# Side-chain chemistry of a minibinder against a bacterial pyrophosphokinase

A surface that mixes nonpolar side chains with lysine and arginine poses a chemical problem: a binder must displace water from the hydrophobic parts without stranding the charged groups beside them. The site considered here is such a surface, largely helical, on bacterial 2-amino-4-hydroxy-6-hydroxymethyldihydropteridine pyrophosphokinase, an enzyme of folate synthesis. All structures and binding effects described are computed, and only experiments could confirm them.

Target sequence: MNTVIIGVGSNIDAERNVSVAKRMLGEKLRVLGESKFVRTKPIGSREQQDFLNGSLLIETRLGCKQLKTLLKGVEVSLGRGVGEDRYGPRKMDLDILVWNGEIVDPDVYERGFLRRSVIELCPELEKTLKEGRGAV

Starting minibinder, 83 residues: SDEEEEEEFISEMLDYFREPMEEAVEEGEMSKERAVQFLKIFMQLGGPEHVEEAIKILRKKFDEEEMEEIEERAREEIEEEEQ

In silico complex, binder last:
């Protein structure tokens, strides 16, 4: 049994796509907790929509590779687009951030919204994130 | 048994992705790139029967030459990702 924190982000129809992704993931994975979802602004452009970002704490028997494939499946399933880019990057970003208590995505150290969501779901990692350790 | 539970879970996951794939084909929203990504999912999680089912759905959109390209690309991308 594996305990995982998954980062969830979208900046195209973000509220709907995040809602759909959470439903799909909740039907296949045991969701133990959910962080607050926050809007973050893209740097330097009014044409870009704000990102909606949050994280899920889940439990699964899947190995890391299988879970990545499941997450990819959810991203591809949401790839139906409006407009010209039917495969639009950023309709849904699903990333594994923490695997069994180990930080596996270095962006968690570098991006405040990711760090805060990880600490919200796993307070034990606050020391690690302040010390800059935990990369494997 | 754990093996039977894992197989059932994988089958449920593949069924869950089958409907969006069928819908995309029927609505004309299935590009070669998206087809490659769907087929990779079935190849990585399922067995030969799941892959054949996905191919049958995709053949509603793609001819024999296009399907050969899609299958080859899917296998190549999986091999590259496993290195």
């Amino acid at each position: 049994m594996n305990t995982v924190i998954i980062g969830v982000g979208s900046n195209i129809d973000a509220e709907r796509n995040v809602s759909v992704a959470k439903r799909m993931l909740g039907e296949k994975l045991r969701v133990l907790g959910e962080s607050k979802f926050v809007r973050t602004k893209p740097i330097g452009s009014r044409e870009q929509q704000d990102f909606l970002n949050g994280s899920l704490l889940i439990e699964t028997r899947l190995g890391c590779k299988q879970l990545k494939t499941l997450l990819k499946g959810v991203e591809v399933s949401l790839g139906r687009g409006v407009g010209e880019d039917r495969y639009g990057p950023r309709k849904m970003d699903l990333d594994i951030l923490v695997w069994n208590g180990e930080i596996v995505d270095p962006d968690v150290y570098e991006r405040g919204f990711l760090r805060r969501s990880v600490i919200e779901l796993c307070p034990e990692l606050e020391k690690t994130l302040k010390e800059g350790r935990g990369a494997v | 048994s754990d093996e039977e539970e894992e197989e059932e879970f994988i089958s449920e996951m593949l069924d869950y992705f089958r409907e969006p794939m069928e819908e995309a084909v029927e609505e004309g929203e299935m590009s070669k790139e998206r087809a490659v990504q769907f087929l990779k999912i079935f190849m990585q999680l399922g067995g030969p029967e799941h892959v054949e089912e996905a191919i049958k759905i995709l053949r509603k959109k793609f001819d024999e030459e296009e399907m050969e390209e899609i299958e080859e690309r899917a296998r190549e991308e999986i091999e590259e990702e496993e290195q």

The binder meets the target mainly through its helices 1 and 2. Each mutant is made from the current lead, initially the starting design, and is compared with it. Only mutants predicted to be helpful are carried forward.

## The contact faces of helices 1 and 2

F17V, in binder helix 1, is predicted to be harmful. The phenylalanine lies against target L70, G73 and V74, whereas the mutant cannot be placed reliably on the target. Glycine leaves room on a helix surface that a ring can fill, and valine may be too short to do so.

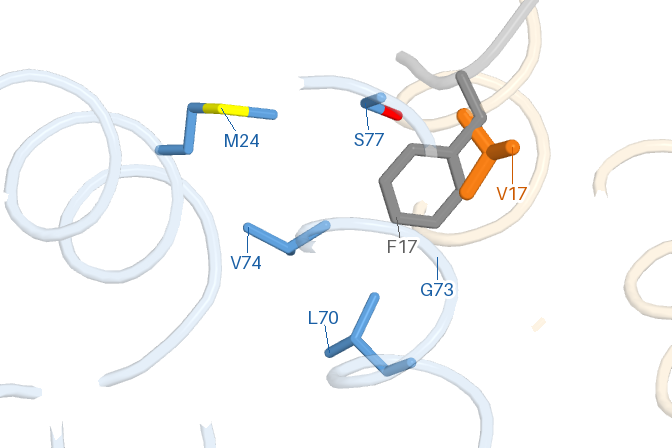
Binder change F17V near target L70, G73 and V74, with the old side chain gray, the new one orange and target residues blue. In every panel, a dashed line is a polar contact in that particular model; a bond that most other predictions lack is treated as absent in the text.

Together, Y16R, F17Q and Q37R are predicted to be very harmful. In the current lead, Y16 touches target M24, E27 and K28 and hydrogen-bonds to E27, F17 covers the patch around target G73, and Q37, on helix 2, meets target V76. The mutant's binding mode is uncertain. Replacing neighboring rings with polar groups plausibly sacrifices hydrophobic burial, although no single change can be blamed.

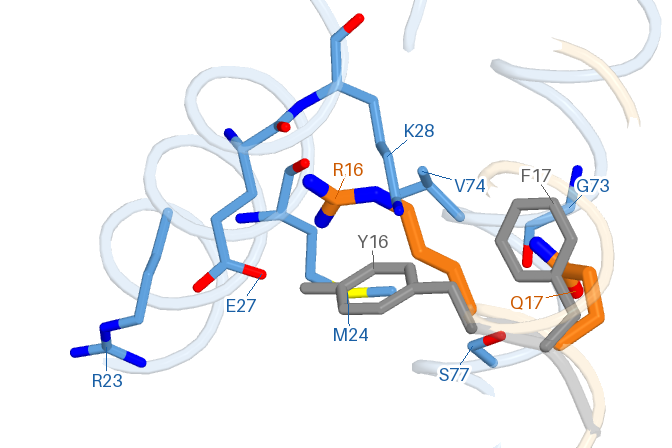
Y16R and F17Q, overlaid on the earlier design's pose, near target M24, E27, K28 and G73.

The helix 2 pair R34K and Q44V is predicted to be harmful. Binder R34 hydrogen-bonds to the backbone of target V76 and S77, and binder Q44 rests on target T69. No dependable complex emerges for the mutant. Lysine may fail to reproduce the reach and bonding geometry of arginine, but the valine could also contribute.

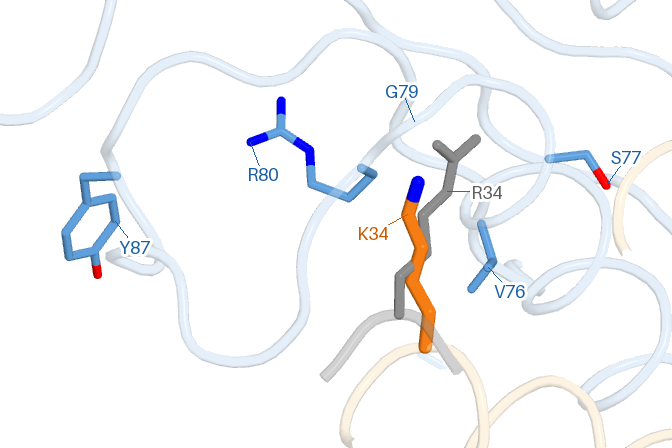
R34K beside target V76, S77, G79 and R80.

M13D with I41N is predicted to be highly harmful. The methionine on helix 1 contacts target L70, and the isoleucine on helix 2 spans target T69, G73 and V76. The mutant's position is unresolved, but burying a carboxylate and an amide against this largely nonpolar surface would be expected to cost hydration with little compensation.

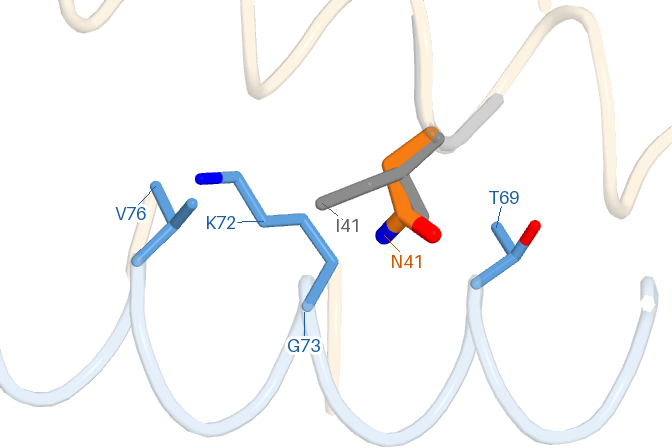
I41N, superimposed on the earlier design's pose, facing target T69, K72, G73 and V76.

M13F alone is predicted to be harmless, with no clear gain, so the current lead stands. Phenylalanine keeps the methionine's contact with target L70 and also reaches target K28. The position appears to have room for a bulkier hydrophobic group.

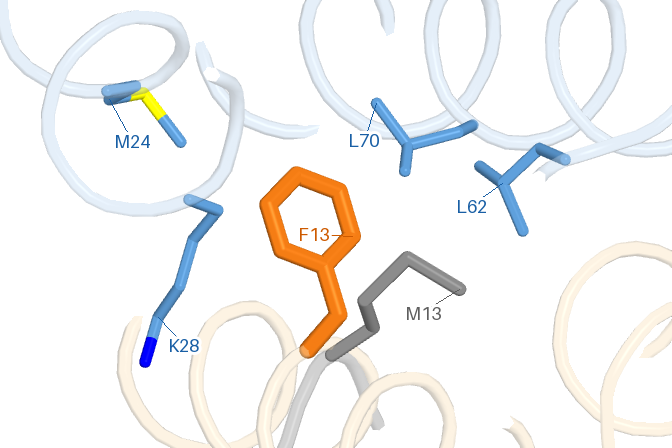
M13F among target M24, K28, L62 and L70.

## Along helix 1

I10L is predicted to be helpful, and this mutant becomes the current lead. Isoleucine only grazes target Q66, while leucine settles against target L62 in the adjacent loop. Because the two residues are isomers, the likely explanation is shape: branching farther from the backbone suits this nonpolar neighbor better.

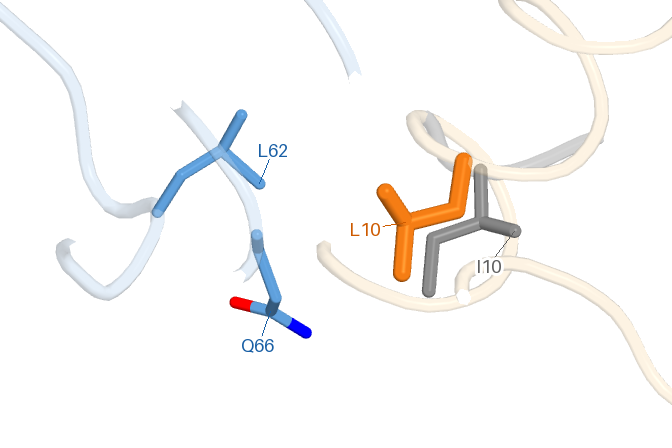
I10L next to target L62 and Q66.

The combination of E5V, E6A and P20A is predicted to be helpful, and all three changes are carried forward. Position 5 gives up a salt bridge to target R61, position 6 trades a hydrogen bond with target Q66 for a glancing contact with R61, and position 20 stays against target S77. Elsewhere, binder D2 reaches target R61, binder F9 meets target L29 and binder E12 pairs with target K28, while binder Y16 leaves target E27. Removing proline may regularize the helix, but its contribution is not isolated.

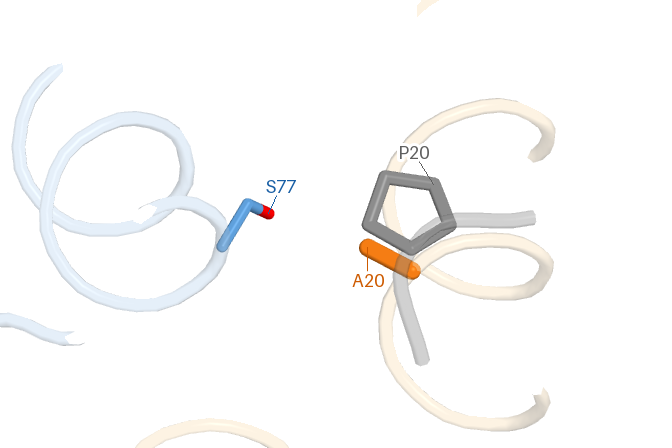
P20A opposite target S77.

## Helix 2 and the target helix opposite it

A mutant carrying F9Y, Q37V and L45Q is predicted to be very harmful. Tyrosine at position 9, on helix 1, retains target K28 but loses L29, and valine preserves the glutamine's contacts with target K72 and V76. Glutamine at 45 keeps only T69 of the leucine's target partners Q66, T69 and L70. Binder L10, F38 and I41 also lose contacts, although V5 and R34 gain some. Added polarity at 9 and 45 is a plausible cause.

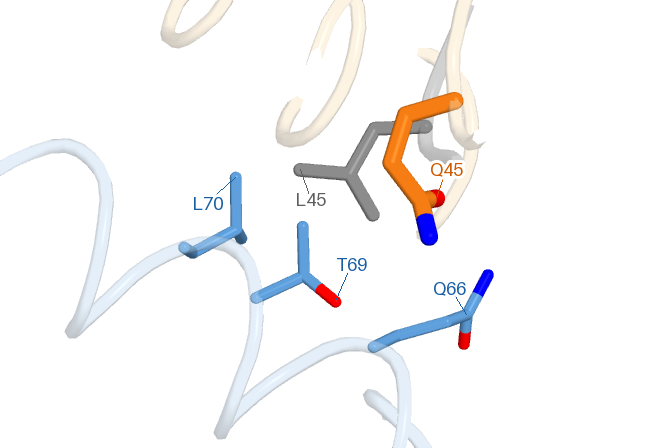
L45Q facing target Q66, T69 and L70.

F38T is predicted to be harmful. The ring covers target V76 and S77, whereas threonine scarcely reaches V76. Binder F17 also loses target L70, binder Q37 loses target V76, and binder R34 loses its hydrogen bond to target S77. These wider losses suggest that the bulk at 38 helps seat the surrounding side chains.

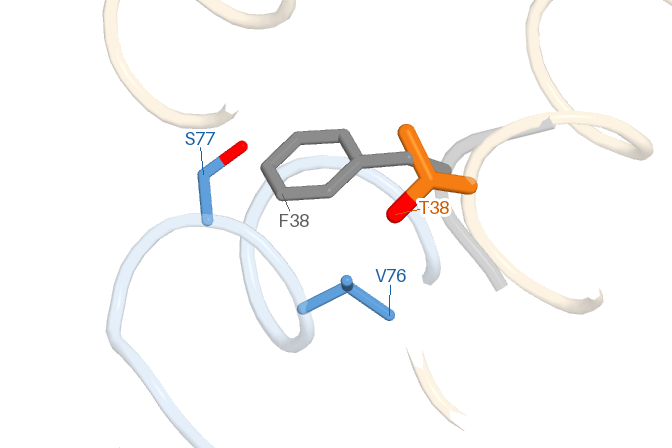
F38T beside target V76 and S77.

Combining D2R, F38N and Q44H is predicted to be severely harmful. Near the start of helix 1, arginine replaces a salt bridge to target R61 with an encounter between like charges, though it still touches R61 and makes a backbone hydrogen bond. Asparagine at 38 loses target S77 and only skims V76, while histidine at 44 maintains contact with target T69. Repulsion and the missing phenyl ring may both contribute.

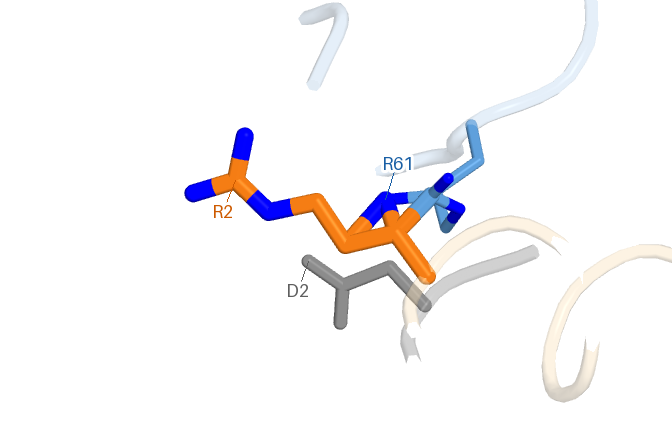
D2R alongside target R61.

The adjacent changes Q44T and L45Y are predicted to be strongly harmful. In the current lead, both positions touch target T69, and the leucine extends to target Q66 and L70. The mutant yields no trustworthy arrangement, so its contacts offer no explanation. Tyrosine may be too large or too polar for the leucine's place, but threonine's effect cannot be separated.

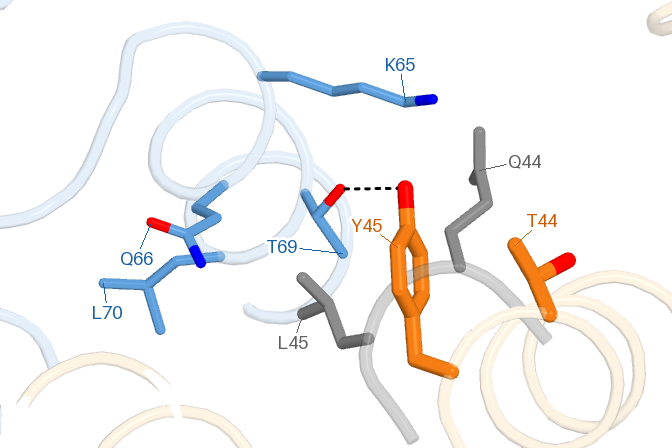
Q44T and L45Y near target K65, Q66, T69 and L70.

## The target loops flanking the site

A6I together with F9M is predicted to be helpful, and both changes enter the current lead. Isoleucine lies against target R61, which alanine merely brushes. Methionine keeps target K28 and, in this comparison, contacts target L62 instead of L29, while binder F17 loses target L70. A larger aliphatic group against the arginine's hydrocarbon stem and a flexible chain beside the loop may jointly improve the fit of helix 1.

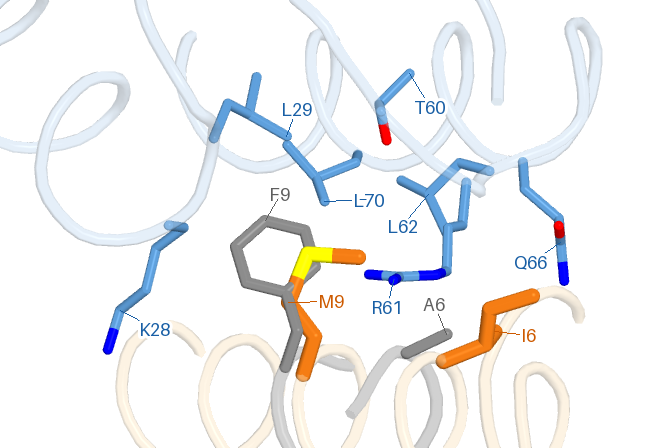
A6I and F9M among target K28, L29, R61 and L62.

A20Y is predicted to be harmless but brings no advantage, and it is not retained. Tyrosine keeps the alanine's contact with target S77 and adds target M24. Binder F17 replaces binder Y16 against that methionine, and Y16 hydrogen-bonds to target E27. Contacts seem to be redistributed without a net benefit.

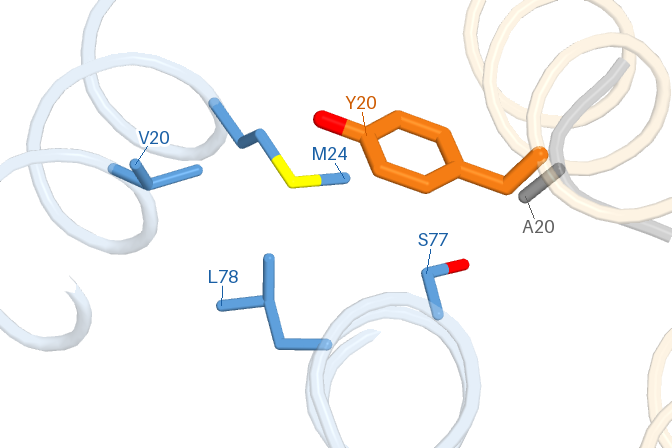
A20Y near target V20, M24, S77 and L78.

When A20Y is paired with R34Y, the result is predicted to be harmful. Binder Y20 again meets target M24 and S77, but binder Y34 lies on target G79 and R80, without the arginine's hydrogen bonds to the target backbone. Among other shifts, binder E23 forms a salt bridge with target R80 and binder Q37 leaves target K72. Since A20Y alone is neutral, the comparison points to R34Y, probably through the lost backbone bonds.

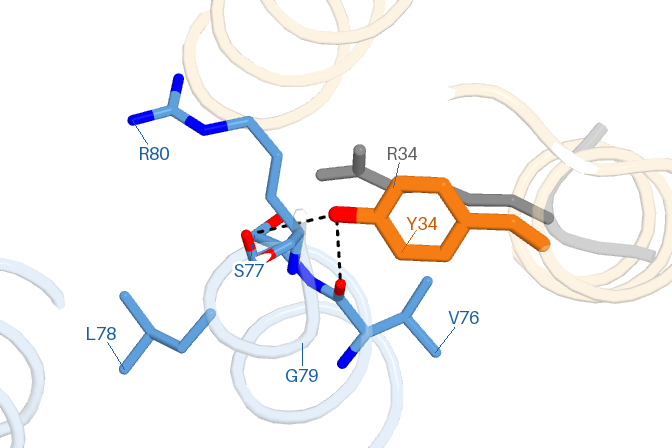
R34Y beside the target segment from V76 to R80.

## The nonpolar center and its charged border

The set D2E, E12D, F17Q and L45K is predicted to be very harmful. In the current lead, D2 and E12 form salt bridges with target R61 and K28, respectively, F17 covers target G73 and V74, and L45 meets target Q66, T69 and L70. How the mutant would sit is unclear. The acidic exchanges alter reach but conserve charge, so the polar replacements at 17 and 45 are the likelier, though unproven, causes.

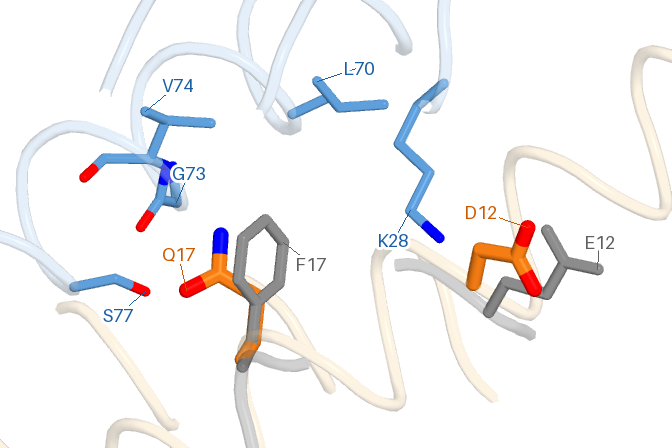
F17Q and E12D, placed on the earlier design's pose, near target K28, L70, G73 and V74.

Jointly, V5E, M13F, Q37E and I41V are predicted to be helpful, making this mutant the current lead. Glutamate returns to position 5 and turns a simple contact with target R61 into a salt bridge. Binder E37 does likewise with target K72 while still touching V76. Binder F13 adds target L29 to K28 and L70, and binder V41 keeps target T69, K72 and G73 but releases V76. Binder E12 also settles against target K28. As M13F is neutral in the starting design, charge pairing is an attractive explanation, although the ring could matter more among its new neighbors.

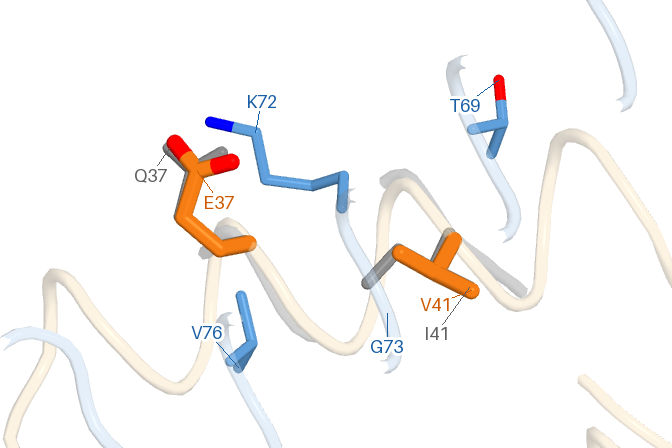
Q37E and I41V facing target T69, K72, G73 and V76.

Y16I is predicted to be harmless, making no appreciable difference, and the current lead keeps its tyrosine. The ring rests on target M24, whereas isoleucine makes only marginal contact with target M24 and K28. Elsewhere, binder E33 gains a contact with target V82. An aromatic group therefore seems dispensable at 16 in this background.

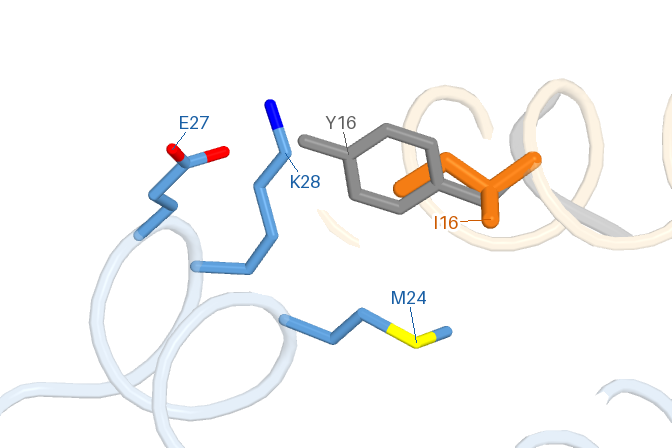
Y16I near target M24, E27 and K28.

## The whole interface

The best design overall is the lead produced by V5E, M13F, Q37E and I41V. It differs from the start by E6I, F9M, I10L, M13F, P20A, Q37E and I41V. It is predicted to be a far better binder, and its interface is modelled with confidence.

Final sequence: SDEEEIEEMLSEFLDYFREAMEEAVEEGEMSKERAVEFLKVFMQLGGPEHVEEAIKILRKKFDEEEMEEIEERAREEIEEEEQ

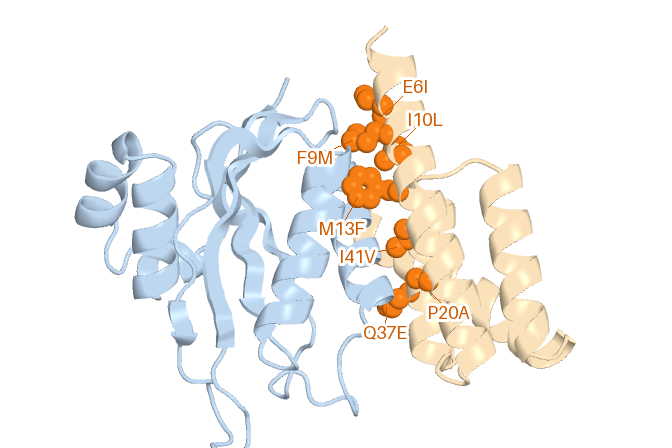
The final complex, with the target pale blue, the binder pale orange and side chains that differ from the start as orange spheres.

The predictions favor a hydrophobic center on the binder. The clearest evidence is for phenylalanine at 17, over target G73 and V74, and at 38, over target V76 and S77, since a smaller residue at either is predicted to be harmful on its own. Leucine is favored at 10, against target L62. Combined changes also support leucine at 45, nonpolar residues at 6, 9, 13 and 41, and arginine at 34 to hydrogen-bond with the target backbone.

Around this center, the favored design sets acids against the target's bases: binder D2 and E5 with R61, E12 with K28, E37 with K72, and the untested E82 with K65. Binder positions 16 and 20 appear more permissive, accepting isoleucine and tyrosine, respectively. The predictions argue against shrinking the rings at 17 and 38 and, with the uncertainty of combined changes, against polar or charged groups at 13, 41 and 45, a positive charge beside target R61, and replacement of the arginine at 34.